User: The target is a virion structural protein from Agricanvirus: MKQVAANVNVLSVDYRFGAKQMETYAKFITDALTAGRKVFIYADKEARAKVNELFPNVLGQEVMEKVLVRAYPISELTAVNVGRGMSNMSAIFISETGRYTDLITKTFSVVTGHDALIVECSEVVA

The starting antibody Fv is: VH: QVQLQESGPGLVKPSQTLSLTCSFSGFSLTSKFSSVGWIRQPSGKGLEWLAHILYSGSTNYNPSLKSRLTISKDTSKNQVSLKITSVTAADTAVYFCAHLKGGPGTLSYWGQGTLVTVSS VL: DIQMTQSTSSLSASVGDRVTITCRASQSVYEKLNWYQQKPGKAVKLLIYYADNDQSGVPSRFSGSGSGTDYTLTISSLQQEDFATYFCQQMLNKLVTFGQGTKLEIK

Predicted complex (target, then binder):
């Protein structure tokens, strides 16, 4: 896991939904909820279907009730929209590509009280 | 295959307690991934959620009805029960049970429903 | 309480039409919104969950969209078996509420 801004970390993975990755997501989510933050997961349609299938099986329905899984795309996300529309939030960004990593890093690096975990998956699956 | 079947008394007199049973197959309430809920529909009207119960025994109730509702489960019999106390004509409806698979609040599979009439 | 409004209670259409049914929440439900189909004498059927996820076994002509407070169910080419009542449903904050329903009738 690489910190790319004070409040932004990047997780580089070969698989988005392996057991080790799921442990990382669960810790991020539970830490955020314990801190009283709103928890969001942004994912494209295919990844979001996997989130909705798998995360309840790891976190359980009671934790998942507190997690908000948002529809893609995130390309219109800006520091103004994040700052104006959201109180303290913790967000996981999962997609088939890492094409929005720079946008997310820029957006979150100028907004205090928010943090992000960006999941970058290799384009080549071993 | 997931199947749910409601059973109830058909006719109940005002002020009595309405008791309903949901018998199901194709899943079990032994995992944190499943819950069972109850929904009702008065004739010609919309759907009203009543309650659901998780594998843990944790319950969520419709706040407007909470004082009259009790949901319980018997995991060994694959059954979930609902009681509604002090019934009135406003409780006349078709009652459905449903399986909430995966995420909370998503009513993935429904029973056919059972009509309960509250009448003198 | 989050109120779900389906502004059209009844909608007439012909086989082959593209049909759109709308649902509005009184506050953002963060895409925790499902669509159901109800036909007389049949079990209620989940069509779409979490705004735009297709339930297994649902024909591809059904799709969901929307975010925040505004959601739509679209039937791209209406079939005879699609005449039914359609409900939206939210499940934010451990509470479940349904829209009033939209009855889709033969024109």
């Amino acid at each position: 896991m690489k910190q790319v801004a004070a409040n932004v970390n990047v997780l580089s993975v070969d698989y988005r939904f392996g057991a080790k990755q799921m442990e990382t997501y669960a810790k991020f989510i539970t830490d955020a909820l314990t801190a009283g933050r709103k928890v969001f997961i942004y994912a494209d349609k295919e990844a979001r279907a996997k989130v909705n299938e798998l995360f309840p099986n790891v976190l359980g329905q009671e934790v998942m009730e507190k997690v908000l899984v948002r529809a893609y795309p995130i390309s219109e996300l800006t520091a103004v929209n994040v700052g104006r529309g959201m109180s303290n939030m913790s967000a996981i960004f999962i997609s088939e590509t890492g094409r929005y990593t720079d946008l997310i890093t820029k957006t979150f690096s100028v907004v205090t009280g928010h943090d992000a975990l960006i999941v970058e998956c290799s384009e080549v699956v071993a | 295959q997931v199947q749910l079947q409601e059973s109830g008394p058909g006719l109940v007199k005002p002020s009595q307690t309405l008791s309903l049973t949901c018998s199901f197959s194709g899943f079990s309430l032994t995992s944190k991934f499943s819950s069972v809920g109850w929904i009702r529909q008065p004739s010609g009207k919309g759907l009203e959620w009543l309650a659901h119960i998780l594998y843990s025994g944790s319950t969520n109730y419709n706040p407007s009805l909470k004082s009259r509702l009790t949901i319980s489960k018997d995991t060994s019999k694959n059954q979930v029960s609902l009681k509604i106390t002090s019934v009135t004509a406003a409780d006349t409806a078709v009652y459905f049970c449903a399986h909430l698979k995966g995420g909370p609040g998503t009513l993935s599979y429904w029973g056919q429903g059972t009509l309960v009439t509250v009448s003198s | 309480d989050i109120q779900m409004t389906q502004s059209t209670s009844s909608l007439s259409a012909s086989v082959g039409d593209r049909v759109t049914i709308t649902c509005r929440a009184s506050q953002s439900v963060y895409e925790k919104l499902n669509w159901y189909q109800q036909k007389p004498g049949k079990a209620v059927k989940l069509l779409i969950y979490y705004a735009d996820n297709d339930q297994s076994g649902v024909p591809s002509r059904f799709s969901g969209s929307g975010s925040g407070t505004d959601y739509t169910l679209t039937i791209s080419s209406l079939q005879q078996e699609d005449f039914a009542t359609y409900f939206c449903q939210q499940m934010l904050n451990k509470l479940v509420t349904f829209g009033q329903g939209t009855k889709l009738e033969i024109k």

Where does it sit?

Reply: It sits on a largely helical surface with adjoining strands. The heavy chain (HC) covers the target from Pro56 to Glu65, while the light chain (LC) reaches target residues including Phe40, Arg48, Asn52, Leu68 and Arg70. Numbering is sequential along each chain. Every structure and binding outcome here comes from computation, not experiment.

User: What does LC Y30D do?

Reply: Predicted binding stays about the same, so the start remains the working design. In CDR-L1, Tyr30 rests against target Phe40, Leu68 and Arg70, whereas aspartate only grazes Val69 and Ala71. Other contacts shift and may compensate: LC Glu31 switches its salt bridge from target Arg70 to Arg48, and HC His52 gains a hydrogen bond to target Glu65.

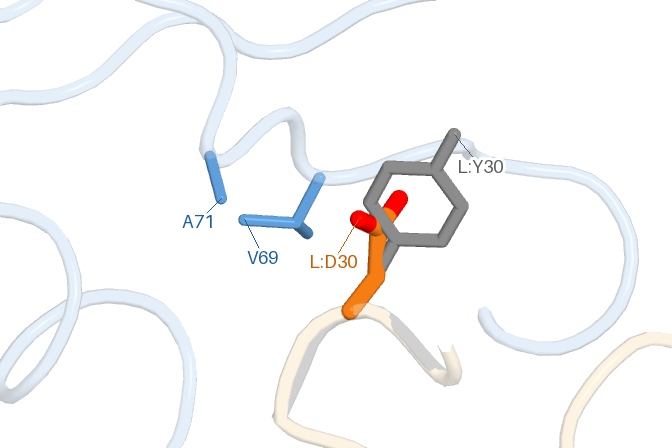
LC Y30D near target Val69 and Ala71 (blue), with the old side chain in gray, the new in orange and the old binder laid onto the new pose. Only one of the repeated predictions is pictured each time, with dashes for its possible hydrogen bonds; the discussion ignores those that don't recur across predictions.

User: And LC Y30L?

Reply: This candidate also comes out level and is not kept. Leucine retains only the packing against target Leu68, which suggests that the ring's wider coverage is dispensable.

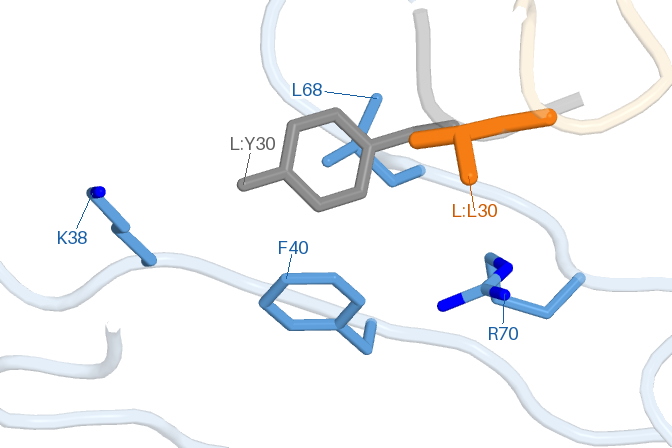
LC Y30L with target Lys38, Phe40, Leu68 and Arg70.

User: How about HC S58N?

Reply: The calculation shows no clear preference, so serine stays. Ser58 in CDR-H2 scarcely reaches target Glu62, while the longer asparagine hydrogen-bonds to it. The new bond may do little more than replace bonds to water.

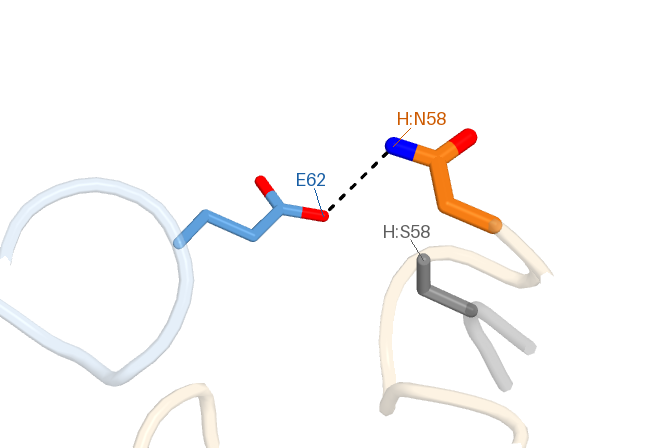
HC S58N beside target Glu62.

User: What about HC S58I?

Reply: It is a far poorer predicted binder and is dropped. The light touch on target Glu62 gives way to a complex that cannot be modelled reliably. Since asparagine is tolerated, a plausible cause is a branched, nonpolar group crowding the carboxylate.

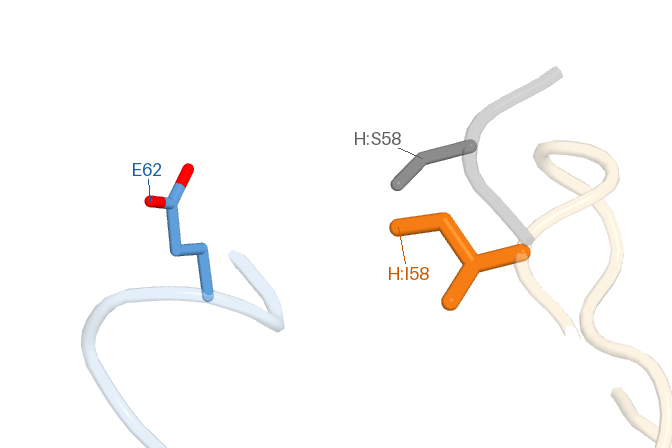
HC S58I with target Glu62.

User: What happens with HC S35G?

Reply: The calculation strongly disfavors it, and serine is retained. Ser35 in CDR-H1 hydrogen-bonds to target Gln61. Glycine removes that hydroxyl and may loosen the backbone, but the candidate's pose is too uncertain to establish the cause.

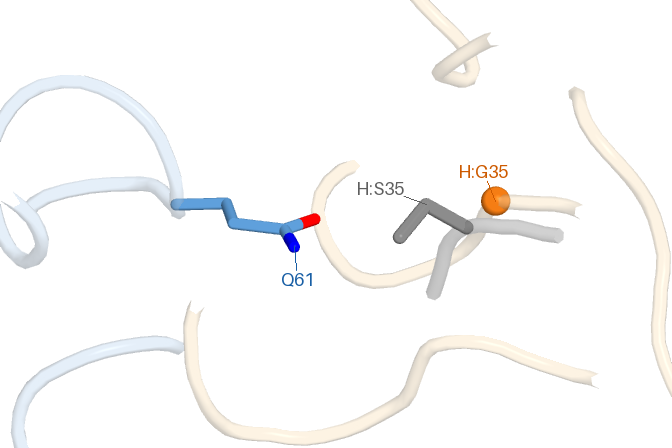
HC S35G near target Gln61.

User: And LC N93G?

Reply: This substitution is predicted to weaken binding and is set aside. Asn93 in CDR-L3 has no consistent target contact, and the glycine candidate has no dependable pose, so contacts do not explain the result. Added loop flexibility is one possibility.

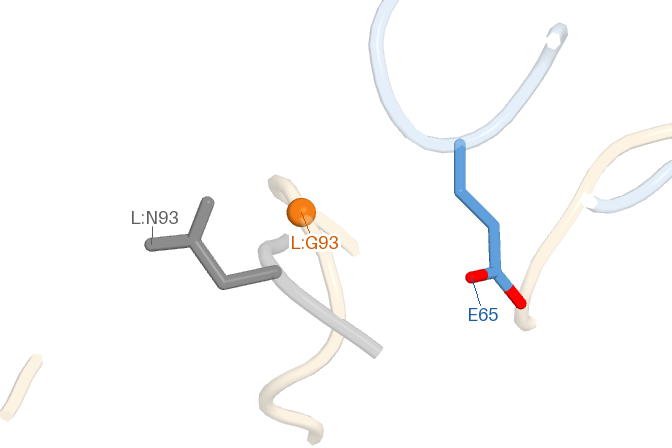
LC N93G near target Glu65.

User: How does LC K32R fare?

Reply: It is a better predicted binder and becomes the working design. At this CDR-L1 position, both lysine and arginine hydrogen-bond to the backbone of target Met64 and Val67 and lie against Leu68. The unchanged partners leave the gain unexplained, though arginine's broad guanidinium group may meet the backbone carbonyls with better geometry.

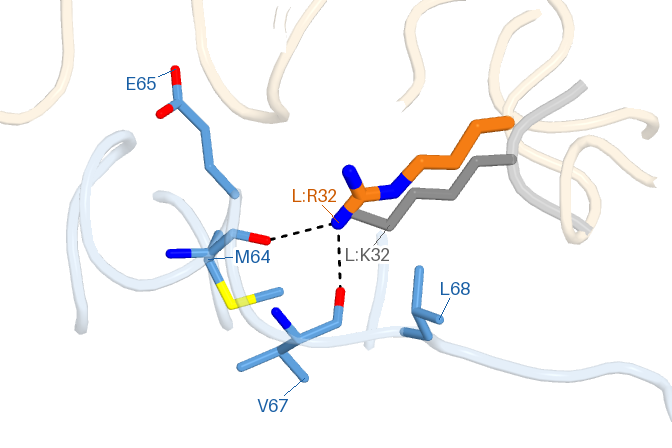
LC K32R with target Met64, Glu65, Val67 and Leu68.

User: What does LC N53L do on that background?

Reply: The calculation favors it, so it joins LC K32R in the working design. Asn53 in CDR-L2 merely brushes target Ala49 and Asn52, but leucine nestles against Lys45, Arg48 and Ala49. Lysine and arginine have long hydrocarbon stems, which probably suit a nonpolar neighbor. Target Lys45 also gains a hydrogen bond to the backbone of LC Asp52 and a salt bridge to LC Asp54, while HC Lys32 and Phe33 lose some packing.

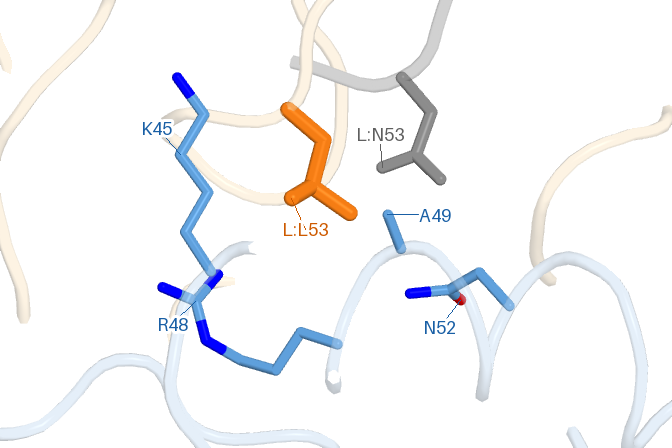
LC N53L with target Lys45, Arg48, Ala49 and Asn52.

User: What about LC M91F?

Reply: Predicted binding is essentially unchanged, and methionine stays. Neither residue holds a target contact from this CDR-L3 position. Elsewhere, the backbones of HC Gly103 and LC Lys94 gain hydrogen bonds to target Gln61 and Glu65, respectively, while LC Tyr50 leaves target Val69.

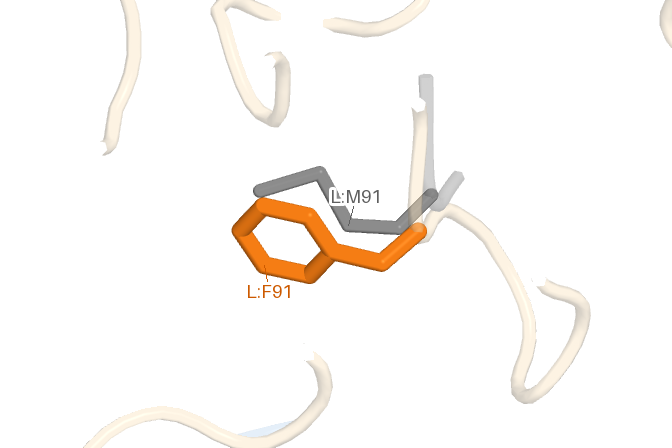
LC M91F, with no target residue close enough to draw.

User: And HC S34L?

Reply: It ties with the working design in the calculation and is not adopted. The backbone of Ser34 in CDR-H1 hydrogen-bonds to target Gln61, whereas leucine makes no lasting contact. Gln61 also loses its backbone bond with HC Lys32 but picks up HC Ser35 and Leu54, perhaps an even trade.

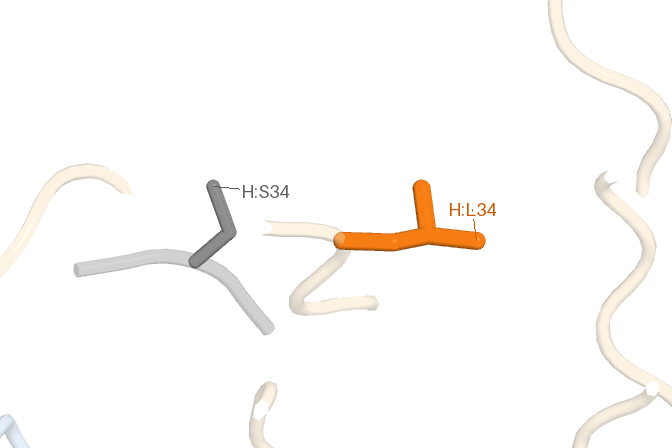
HC S34L, with the old binder laid onto the new pose and no target residue near enough to draw.

User: What does HC G102R do?

Reply: It makes no clear difference to predicted binding, so glycine remains. Gly102 in CDR-H3 skims target Asn52, and arginine finds no stable partner despite its reach.

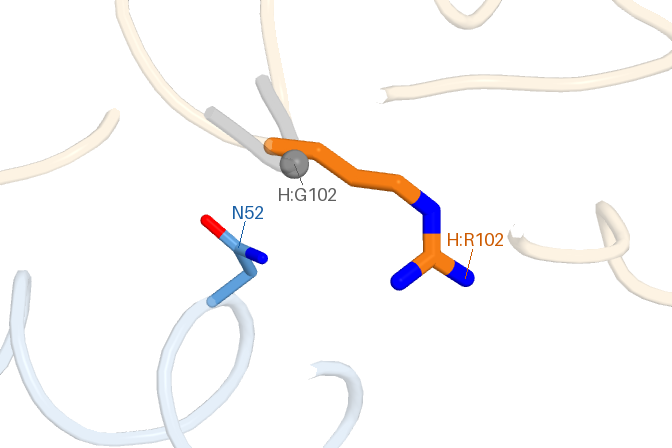
HC G102R near target Asn52.

User: And HC G102Y?

Reply: The prediction is again level, and the working design stands. Like glycine, tyrosine only grazes target Asn52, and a few polar contacts gained elsewhere bring no net benefit. The position appears to have room for bulk without rewarding it.

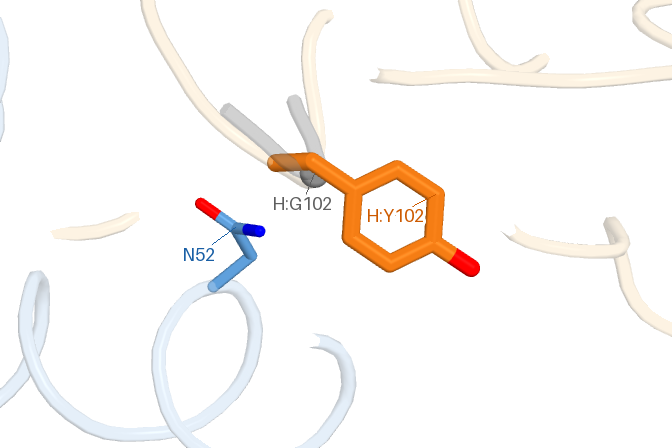
HC G102Y near target Asn52.

User: How does HC S34F compare?

Reply: It is a comparable predicted binder and is not carried forward. As with leucine, the backbone bonds from HC positions 32 and 34 to target Gln61 disappear. The ring finds no steady contact, so it is unclear what offsets the loss.

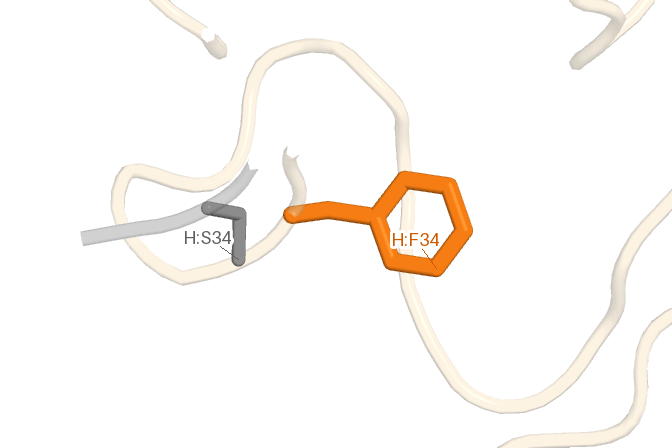
HC S34F, with the old binder overlaid on the new pose and no target residue within drawing range.

User: What about HC L54N?

Reply: The calculation neither favors nor disfavors it, so leucine stays. Leu54 in CDR-H2 leans on target Glu62, and asparagine gives that up, along with HC Lys32's contacts to target Gly60 and Gln61. Nonpolar packing against this glutamate seems to contribute little.

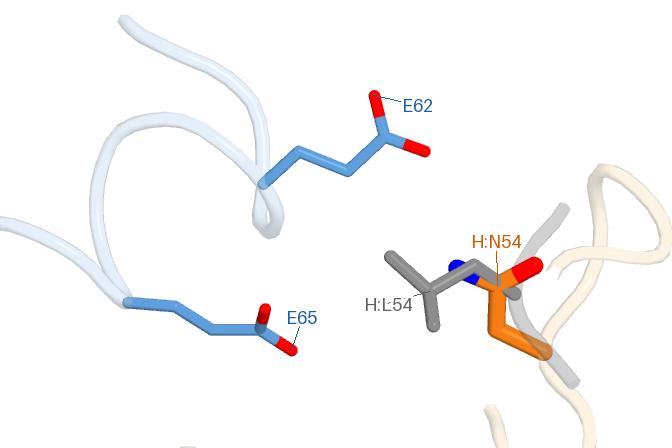
HC L54N with target Glu62 and Glu65.

User: And HC S35A?

Reply: Predicted binding holds roughly steady, and the substitution is not kept. In this working design Ser35 only brushes target Gln61, and alanine has no persistent contact. The contrast with glycine may mean that having a small side chain matters more than the hydroxyl, but the two candidates have different backgrounds.

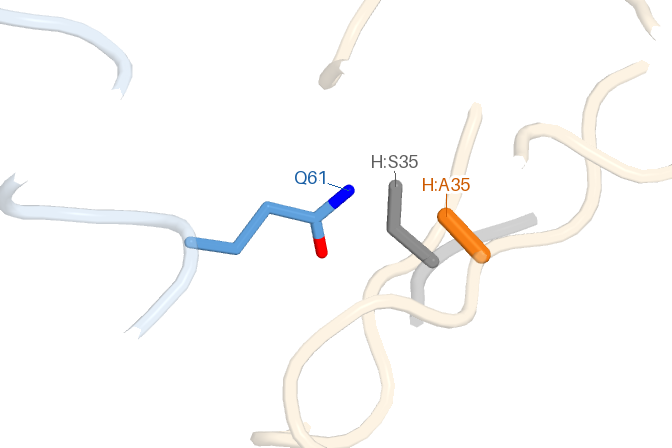
HC S35A near target Gln61.

User: What happens with HC F33S?

Reply: It is predicted to strengthen binding greatly and becomes the working design. Phe33 in CDR-H1 lies against target Pro56 and Asn57. Serine keeps both contacts, adds a hydrogen bond to Asn57 and bonds to target Gln61 through its backbone. HC Ser35 and the backbone of HC Leu100 also gain bonds to Gln61, and HC Lys32 gains one to the backbone of target Val58, although LC Glu31 and Tyr50 lose some packing. The small polar residue probably lets the loop settle where it can bond more effectively.

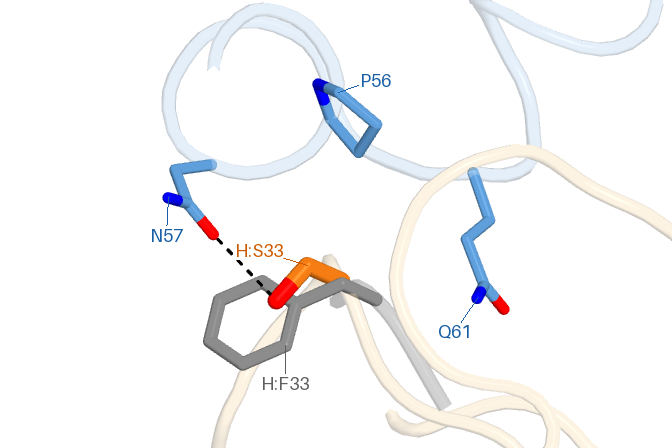
HC F33S with target Pro56, Asn57 and Gln61.

User: Which design comes out best overall?

Reply: The one carrying LC K32R + LC N53L + HC F33S, a far better predicted binder than the start, with a confidently modelled interface. Its sequence is: VH: QVQLQESGPGLVKPSQTLSLTCSFSGFSLTSKSSSVGWIRQPSGKGLEWLAHILYSGSTNYNPSLKSRLTISKDTSKNQVSLKITSVTAADTAVYFCAHLKGGPGTLSYWGQGTLVTVSS VL: DIQMTQSTSSLSASVGDRVTITCRASQSVYERLNWYQQKPGKAVKLLIYYADLDQSGVPSRFSGSGSGTDYTLTISSLQQEDFATYFCQQMLNKLVTFGQGTKLEIK

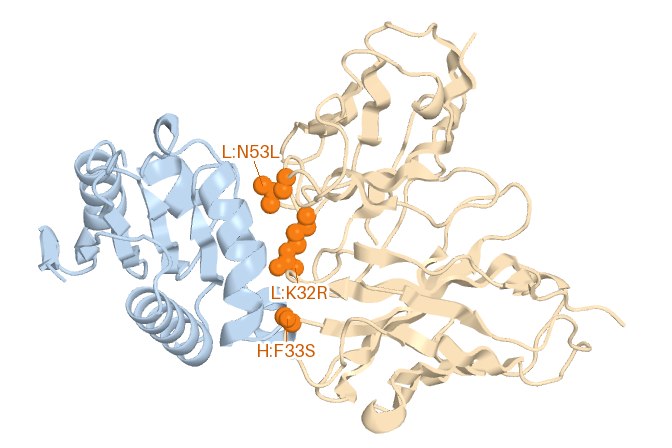
The whole final complex, with the target pale blue, the binder pale orange and side chains that differ from the start as orange spheres.

User: What does this target want from a binder?

Reply: The predictions favor small polar side chains where the heavy chain meets the target: HC Ser33 at target Asn57, HC Ser35 at target Gln61, and HC Ser56 and Ser58 at target Glu62. Gln61 is a hub, also bonding to the backbones of CDR-H1 and CDR-H3.

On the light chain, they favor arginine at position 32, which in the final model bonds to the backbone of target Met64, Glu65 and Val67 and pairs with Glu65's charge. They also favor nonpolar leucine at LC 53, flanked by LC Asp52 and Asp54 in salt bridges to target Arg48 and Lys45.

They argue against phenylalanine at HC 33, isoleucine at HC 58, and glycine at HC 35 or LC 93. The substitutions at LC 30 and 91 and HC 34, 54 and 102 make little difference, so a larger side chain or an extra contact alone is no reason to expect tighter binding.